Mutating a nanobody against an antibiotic biosynthesis monooxygenase

The target is an antibiotic biosynthesis monooxygenase from the Terrabacteria group, possibly a single domain of it: MSEITVVATIHPKPGHADALIREMQANAANVHNEPGCLHYTYHRGIDDPDAIVVIERWASEAALQDHAAAPHMAAFSARAQEHRDAPADVVRYEMVPIDGDPAKSHF

The starting nanobody, numbered sequentially like the target, is: DVQLVESGGGLVQAGGSLGLSCAASGTISDFNVMGWYRQAPGKQREMVATSTAFGTAFYADSAKGRFTISRDNAKNTVYLQMNSLKPEDTAVYYCNYRDARESWGGPEYWGQGTQVTVSS

Modelled complex:
């Protein structure tokens, strides 16, 4: 099983972080309905409200590719483009197993 | 760094069929989306069908049930079989390749287009 964790760092234009987050929130249900989506959350910096991170878990590499190709992601990307300075920084991880409380070892 | 060569366009009678083909060359990612867009005179370019490298296909409503996209990854080639063609399918059809490692967009490449004309 090759589950993939993704951390995407988002780069809003100055003054656009609120608008970008609203677009992200409007698309969230579409992403959660993707069969391979195991986790998809948005995070805003406590000390820097322009710091935005998306934390994701996908069932497989194929599921992540399906996500990237989904029509709702294309539509979202078109709406988000005016609010972004640069492409997201996307890094993919595999979760390192921990011998411990299952509720605290997995998200 | 990606070049796309389309083929298969032409003139066909309403109700007929055409097959389009697009071969990609250059620096090909194993995490990509290939597909077909079209643009009719006076209209904006629209998605027709796309396919992931793993074979998942997405279709515009106008294409569902009539068009089939498929891929041969060994040849980096995508195909569009168009059946039951209608005059409103008349357009220039463009092959598209997108590096999909970033799901919010990524490097995109376009072919030069192939004309499909459906006569009544």
């Amino acid at each position: 099983m090759s589950e993939i964790t993704v951390v995407a760092t988002i780069h809003p234009k100055p003054g656009h972080a609120d608008a970008l987050i609203r677009e992200m929130q409007a698309n969230a249900a579409n992403v959660h309905n993707e069969p391979g989506c195991l986790h998809y959350t948005y995070h805003r910096g406590i000390d820097d409200p322009d710091a935005i991170v998306v934390i994701e878990r996908w069932a497989s590499e194929a599921a992540l590719q399906d996500h990237a190709a989904a029509p709702h992601m294309a539509a979202f990307s078109a709406r988000a483009q005016e609010h972004r300075d640069a492409p997201a920084d996307v890094v993919r991880y595999e979760m390192v197993p921990i011998d411990g409380d299952p509720a605290k070892s997995h998200f | 760094d990606v070049q796309l060569v389309e083929s298969g366009g032409g003139l066909v009678q309403a109700g007929g069929s055409l097959g389009l083909s697009c071969a990609a060359s250059g620096t090909i990612s194993d995490f990509n989306v290939m597909g077909w867009y079209r643009q009719a005179p006076g209209k904006q370019r629209e998605m027709v069908a796309t396919s992931t490298a793993f074979g998942t296909a997405f279709y515009a409503d106008s294409a569902k049930g009539r068009f089939t996209i498929s891929r041969d990854n060994a040849k980096n080639t995508v195909y569009l079989q168009m059946n039951s063609l209608k005059p409103e399918d008349t357009a220039v059809y463009y092959c598209n390749y997108r590096d999909a490692r970033e799901s919010w967009g990524g490097p995109e490449y376009w072919g030069q287009g192939t004309q499909v004309t459906v006569s009544s």

All structures and binding effects here are inferred by computation, not observed in experiments.

Q: Phe54, in the nanobody's CDR2, rests against Glu61, Ala62 and Gln65 of a target helix. Does p.Phe54Pro compromise recognition of the target?

A: Yes, predicted recognition is compromised, and the starting design remains the incumbent, the best so far. The mutant has no reliable pose. Proline probably covers too little of the helix and constrains the loop.

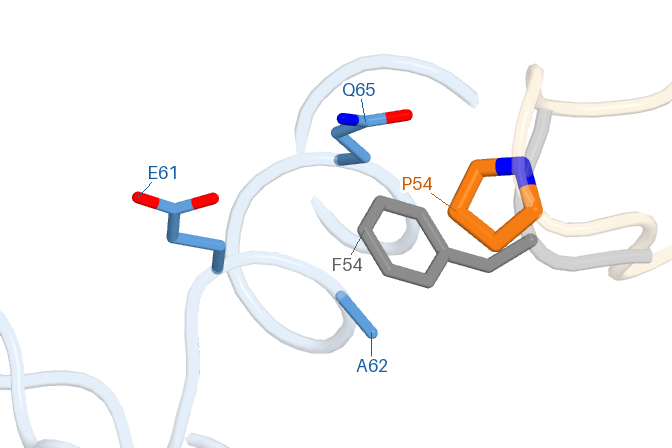
p.Phe54Pro beside target Glu61, Ala62 and Gln65, with the old side chain gray, the new one orange and target residues blue. Dashes in these pictures mark polar contacts in a single prediction; the text follows the consensus of the predictions, so the two can differ.

Q: CDR3's Trp104 touches target Ile10, Met24, Phe76 and Arg84, and its backbone hydrogen-bonds to Ser77 and Arg84. What verdict would you give p.Trp104Tyr?

A: Unfavourable; predicted binding drops sharply. No dependable pose emerges. Tyrosine, smaller and more polar, likely fills this largely hydrophobic site poorly.

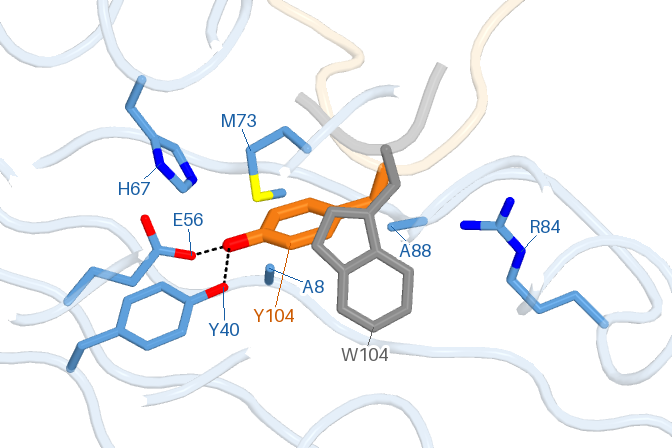
p.Trp104Tyr with target Ala8, Tyr40, Glu56, His67, Met73, Arg84 and Ala88.

Q: In CDR2, Thr52 touches target Gln65, Ala53's backbone hydrogen-bonds to it, and Phe58 covers target Ala69, Ala70 and Pro71. CDR3's Ala100 grazes target Ala68. Is a mutant combining p.Thr52Pro, p.Ala53Leu, p.Phe58Trp and p.Ala100Leu going to bind worse?

A: Yes, far worse in the prediction, with no trustworthy pose. Loop distortion or crowding is plausible, but no single mutation can be blamed.

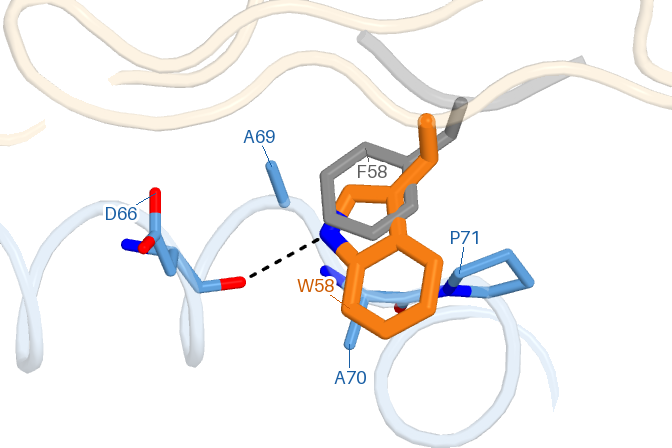
p.Phe58Trp with target Asp66, Ala69, Ala70 and Pro71.

Q: The nanobody's Ala100 only brushes target Ala68. Does p.Ala100Phe compromise recognition?

A: No, predicted recognition improves greatly, and this mutant becomes the incumbent. Phe100 and CDR1's Phe31 now both pack against target Ala68, and CDR1's Asp30 forms a salt bridge with target Arg92. The ring probably fills unused space. That appears to outweigh losing nanobody Arg98's hydrogen bond to target Ala68 and Glu102's salt bridge to target Arg84, and bringing nanobody Arg101 near the similarly charged Arg92.

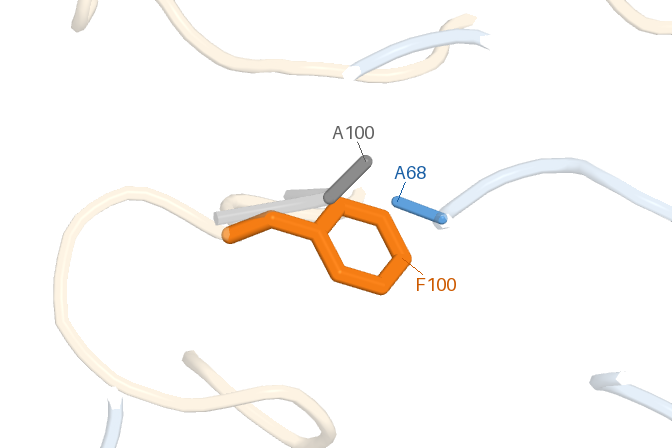
p.Ala100Phe with target Ala68.

Q: Nanobody Asp30 pairs with target Arg92 and bonds through its backbone to Gln65. Phe54 and Phe58 lie along the target's helical face, and CDR3's Ser103 hydrogen-bonds to the target's Ala88 backbone. What is your verdict on p.Asp30Thr, p.Phe54Tyr, p.Phe58Tyr and p.Ser103Ile together?

A: Unfavourable; computed binding falls steeply, and the pose is uncertain. The mutant gives up a negative charge and a small polar side chain, but their effects cannot be separated from those of the tyrosines.

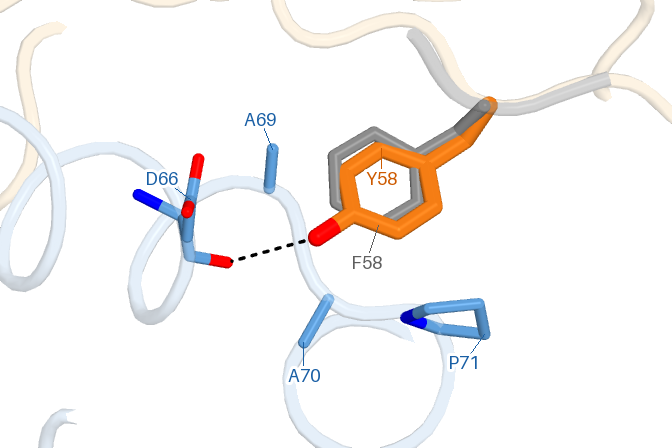
p.Phe58Tyr with target Asp66, Ala69, Ala70 and Pro71.

Q: Nanobody Phe31 contacts target Leu64, Gln65, Ala68 and Arg92, and Ala53's backbone bonds to Gln65. In CDR3, Glu102 bonds backbone to backbone with target Val90, and Gly105 skims target Pro87. Will p.Phe31Leu, p.Ala53Thr, p.Glu102Asp and p.Gly105Tyr together bind worse?

A: Yes, much worse, as modelled. The pose moves: Leu31 reaches only target Gln65, Thr53 keeps its backbone bond, and Asp102 has no stable contact. Tyr105 hydrogen-bonds to target Arg84 and lies against Pro87 and Ala88, but Asp30's bonds and Trp104's backbone bond to Ala88 disappear. The new contacts seem not to repay those losses.

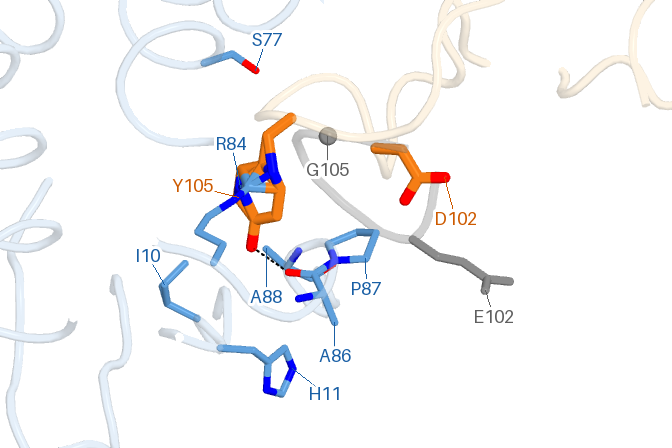
p.Gly105Tyr and p.Glu102Asp near target Arg84, Pro87 and Ala88, with the old binder overlaid on the new pose.

Q: Nanobody Phe58 lies across target Ala69, Ala70 and Pro71. Does p.Phe58Leu compromise recognition?

A: Yes, predicted recognition is severely compromised, with no convincing pose. Leucine is still hydrophobic, so this patch of small side chains probably needs a broad, flat ring.

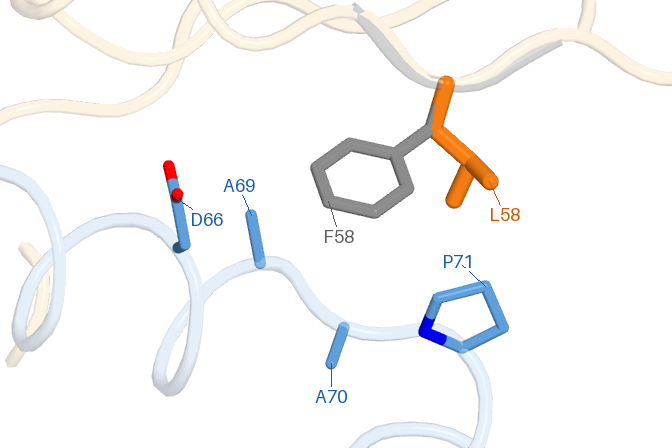
p.Phe58Leu overlaid on the earlier design's pose, with target Asp66, Ala69, Ala70 and Pro71.

Q: Nanobody Asp30 has its salt bridge to target Arg92 and its backbone bond to Gln65. How would you judge p.Asp30Tyr?

A: Unfavourable; expected binding goes far down. The nanobody cannot be placed reliably. Lost charge pairing, added bulk or both may be responsible.

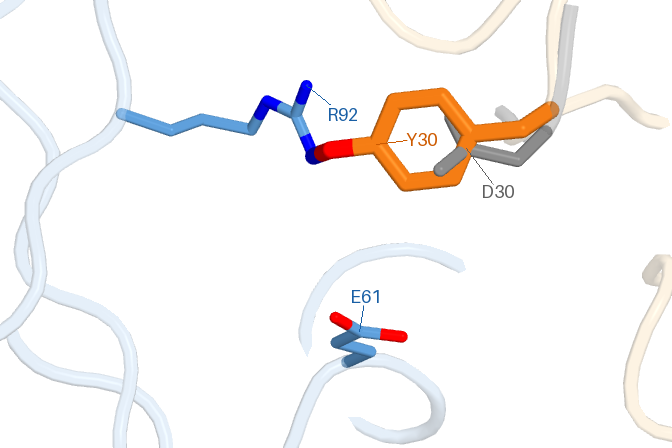
p.Asp30Tyr with target Glu61 and Arg92.

Q: Nanobody Ser103 hydrogen-bonds to the backbone of target Ala88. Is the p.Ser103Tyr mutant going to bind worse?

A: Yes, it is predicted to bind far worse. Tyr103 leans on target Met73 in an altered pose. Despite some new packing, the nanobody loses Asp30's salt bridge and Glu102's backbone bond to target Val90. The ring is probably too large for this spot.

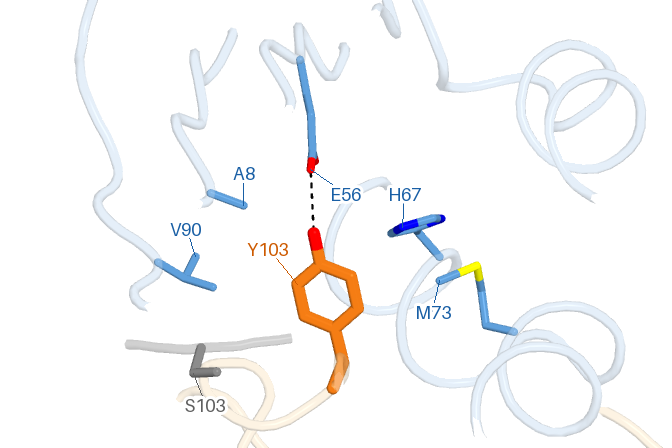
p.Ser103Tyr near target Glu56, His67 and Met73, with the old binder overlaid on the new pose.

Q: Does p.Ser103Ile, replacing that same serine bonded to target Ala88, compromise recognition?

A: Yes, heavily, in the prediction. Ile103 meets target His67 and Ala68, the pose changes, and the nanobody loses Asp30's salt bridge and Phe31's contact with Ala68. Aromatic and branched replacements both displace the binder, suggesting that position 103 needs something small.

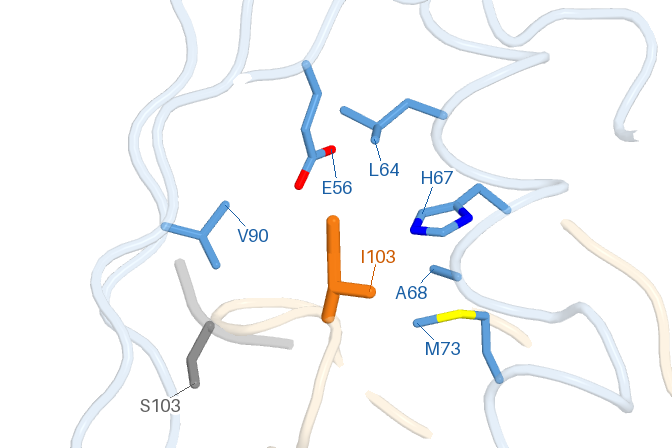
p.Ser103Ile near target His67, Ala68 and Met73, with the old binder overlaid on the new pose.

Q: What verdict would you give p.Phe58Ile, at the nanobody ring covering target Ala69, Ala70 and Pro71?

A: Unfavourable; modelled binding declines sharply, leaving no credible pose. As with leucine, a branched aliphatic side chain apparently cannot replace the aromatic face.

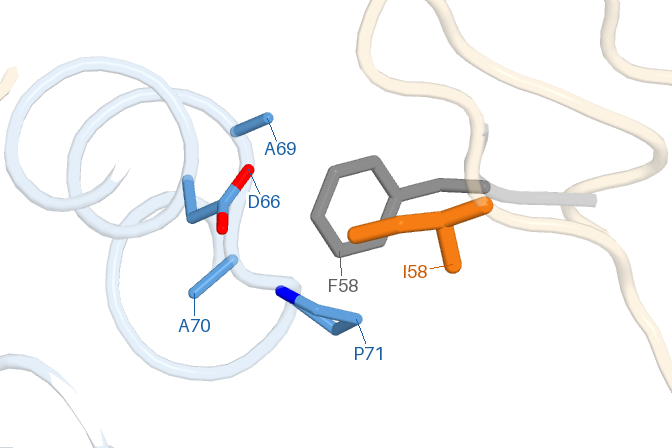
p.Phe58Ile with target Asp66, Ala69, Ala70 and Pro71.

Q: CDR3's Arg98 has no persistent target contact in the incumbent. Is the p.Arg98Lys mutant going to bind worse?

A: No, it is predicted to bind better and becomes the incumbent. Lys98 keeps the positive charge and likewise makes no persistent contact, so the contacts do not explain the gain.

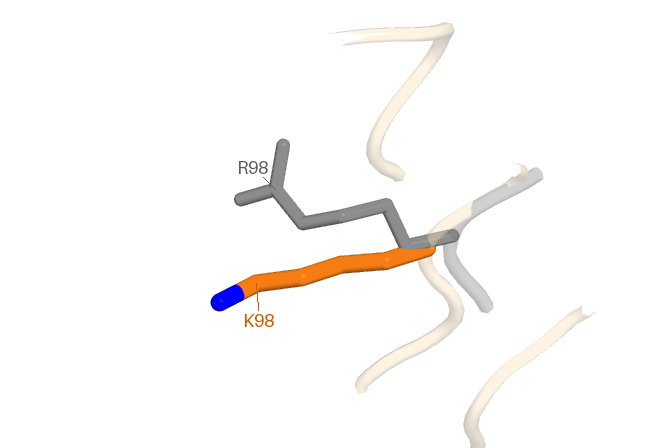
p.Arg98Lys, with no target residue close enough to draw.

Q: In CDR2, Ala53 grazes target Gln65, Phe54 covers target Glu61, Ala62 and Gln65, and Thr56 touches and hydrogen-bonds to target Asp66. CDR3's Glu102 has its backbone bond to target Val90. Do p.Ala53Ser, p.Phe54Tyr, p.Thr56Ser and p.Glu102Gly together compromise recognition?

A: No, predicted recognition improves, and all four mutations pass into the new incumbent. Ser53 bonds to target Gln65 through backbone and side chain, Tyr54 preserves the ring's contacts, and Ser56 still bonds to target Asp66. Gly102 has no lasting contact.

As the pose adjusts, nanobody Phe31, Val33 and framework Met47 gain contacts with target Glu61, Gln65 and Pro71, respectively. Phe100 leaves target Ala68, Ser103 loses its bond to Ala88, and Arg101 no longer crowds the positive Arg92. A closer fit to the helical face may explain the gain, though no mutation earns individual credit.

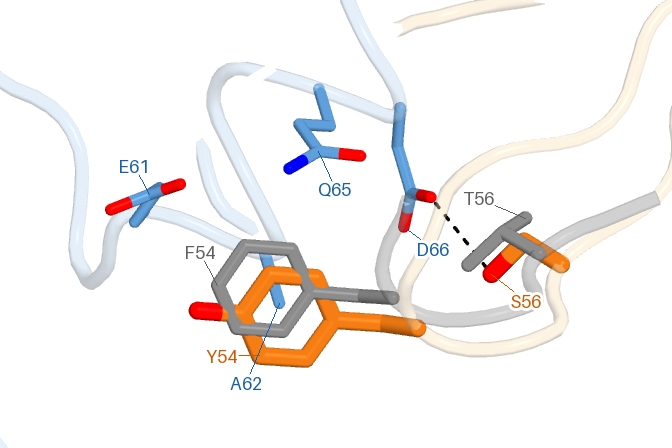
p.Phe54Tyr and p.Thr56Ser with target Glu61, Ala62, Gln65 and Asp66.

Q: Nanobody Phe31 now spans target Glu61, Leu64, Gln65 and Ala68, and Ser53 bonds to Gln65. In CDR3, Arg101 touches target Val90, and Gly105 skims target Arg84 and Pro87. What is your verdict on p.Phe31Leu, p.Ser53Thr, p.Arg101Lys and p.Gly105Pro together?

A: Unfavourable; predicted binding drops a long way. Thr53 retains serine's bonds, but Leu31 again reaches only target Gln65, Lys101 loses Val90, and Pro105 makes merely glancing contact. Nanobody Lys98 also loses the bond it makes to target Ala68 in the incumbent. Thinner packing is a likely cause, though no mutation is isolated.

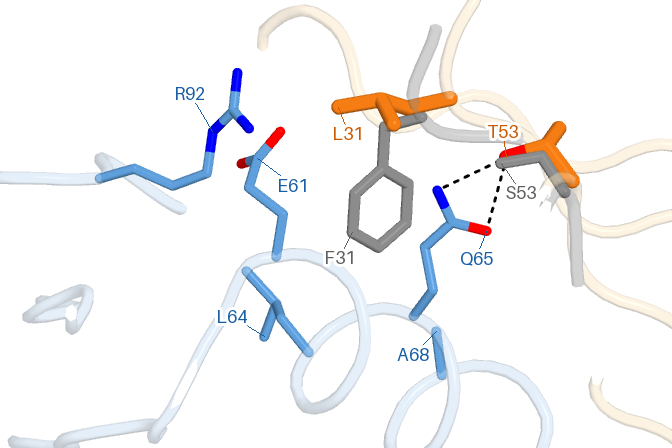
p.Phe31Leu and p.Ser53Thr with target Glu61, Leu64, Gln65, Ala68 and Arg92.

Q: Nanobody Tyr54 rests on target Glu61, Ala62 and Gln65. Is the p.Tyr54Arg mutant going to bind worse?

A: No, predicted binding is about equal, and the incumbent stays. Arg54 forms a salt bridge with target Glu61, packs against Ala62 and Gln65, and bonds to Gln65 through its backbone, while nanobody Val33 loses Gln65. Charge pairing and a long side chain seem to make up for the ring.

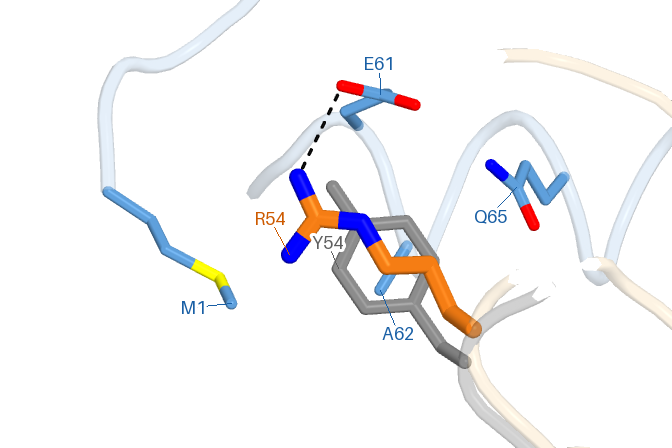
p.Tyr54Arg with target Met1, Glu61, Ala62 and Gln65.

Q: Nanobody Gly105 makes only slight contact with target Arg84 and Pro87. Does p.Gly105Ile compromise recognition?

A: Yes, computed recognition suffers greatly. Ile105 reaches target Val90 and nanobody Phe100 gains contacts, but Phe31 comes off target Leu64, Gln65 and Ala68. Glycine's small size or flexibility probably lets CDR3 settle without disturbing CDR1.

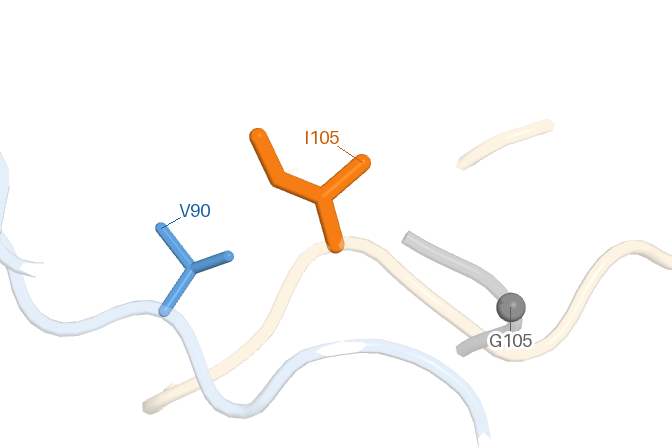
p.Gly105Ile with target Val90, the old binder overlaid on the new pose.

Q: Nanobody Tyr54 covers target Glu61, Ala62 and Gln65, and Phe58 covers target Asp66, Ala69 and Pro71. Phe100 now lies on target Val90 and Arg92, and Gly105 skims Arg84 and Pro87. How would you judge p.Tyr54Arg, p.Phe58Tyr, p.Phe100Ala and p.Gly105Tyr together?

A: Unfavourable; predicted binding falls sharply. In a displaced pose, Arg54 lacks the salt bridge to target Glu61, Ala100 touches only Gln65, and Tyr105 scarcely meets the target. Tyr58 keeps its packing and adds a hydrogen bond to target Asp66, but Phe31 loses Leu64 and Ala68. Earlier single mutants make positions 100 and 105 the likeliest causes, without proving it.

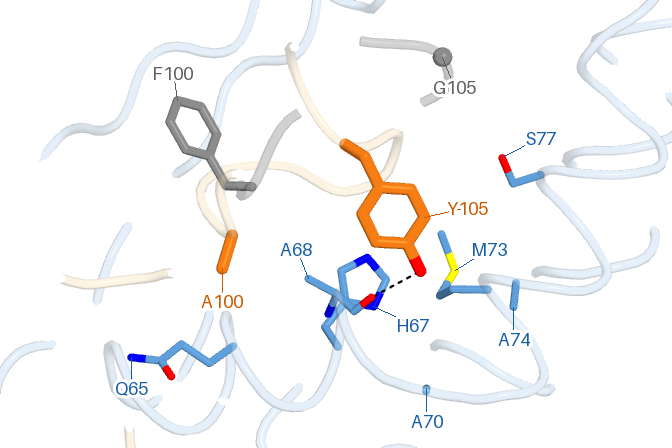
p.Gly105Tyr and p.Phe100Ala near target Gln65, Ala68 and Met73, with the old binder overlaid on the new pose.

The best design overall carries p.Ala53Ser, p.Phe54Tyr, p.Thr56Ser, p.Arg98Lys, p.Ala100Phe and p.Glu102Gly. It has a confidently modelled interface and is predicted to bind far better than the start: DVQLVESGGGLVQAGGSLGLSCAASGTISDFNVMGWYRQAPGKQREMVATSTSYGSAFYADSAKGRFTISRDNAKNTVYLQMNSLKPEDTAVYYCNYKDFRGSWGGPEYWGQGTQVTVSS

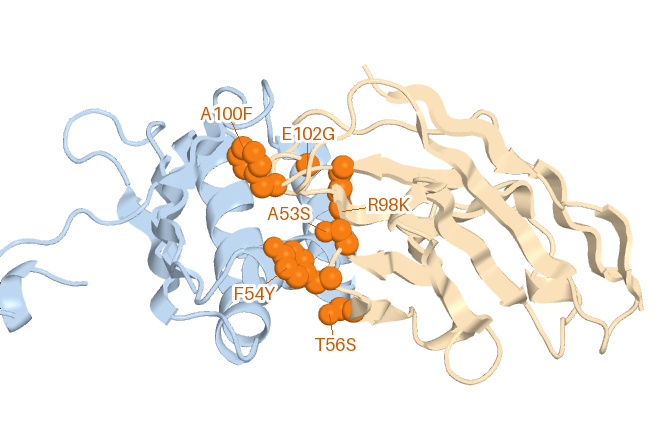
The final complex, with the target pale blue, the binder pale orange and side chains that differ from the start as orange spheres.

The predictions favour aromatic side chains at the nanobody's main contacts. Trp104 sits among target Ala8, Ile10, Val54, Phe76, Ala88 and Val90, Phe58 covers target Asp66, Ala69 and Pro71, and Phe100 lies on target Val90 and Arg92. Phe31 spans the target helix from Glu61 to Ala68, although it is never mutated alone.

Nanobody position 54 accepts an aromatic ring or arginine beside target Glu61. Serines at 53 and 56 suit target Gln65 and Asp66, on the evidence of a combined mutant that also brings Gly102. Lysine is preferred to arginine at 98, and in the final model it bonds to the target's Ala68 backbone.

The predictions argue against proline at nanobody position 54, leucine or isoleucine at 58, and tyrosine in place of Trp104 or Asp30. They favour keeping Ser103 and Gly105 small, since bulk there gains local contacts at the cost of others across the interface.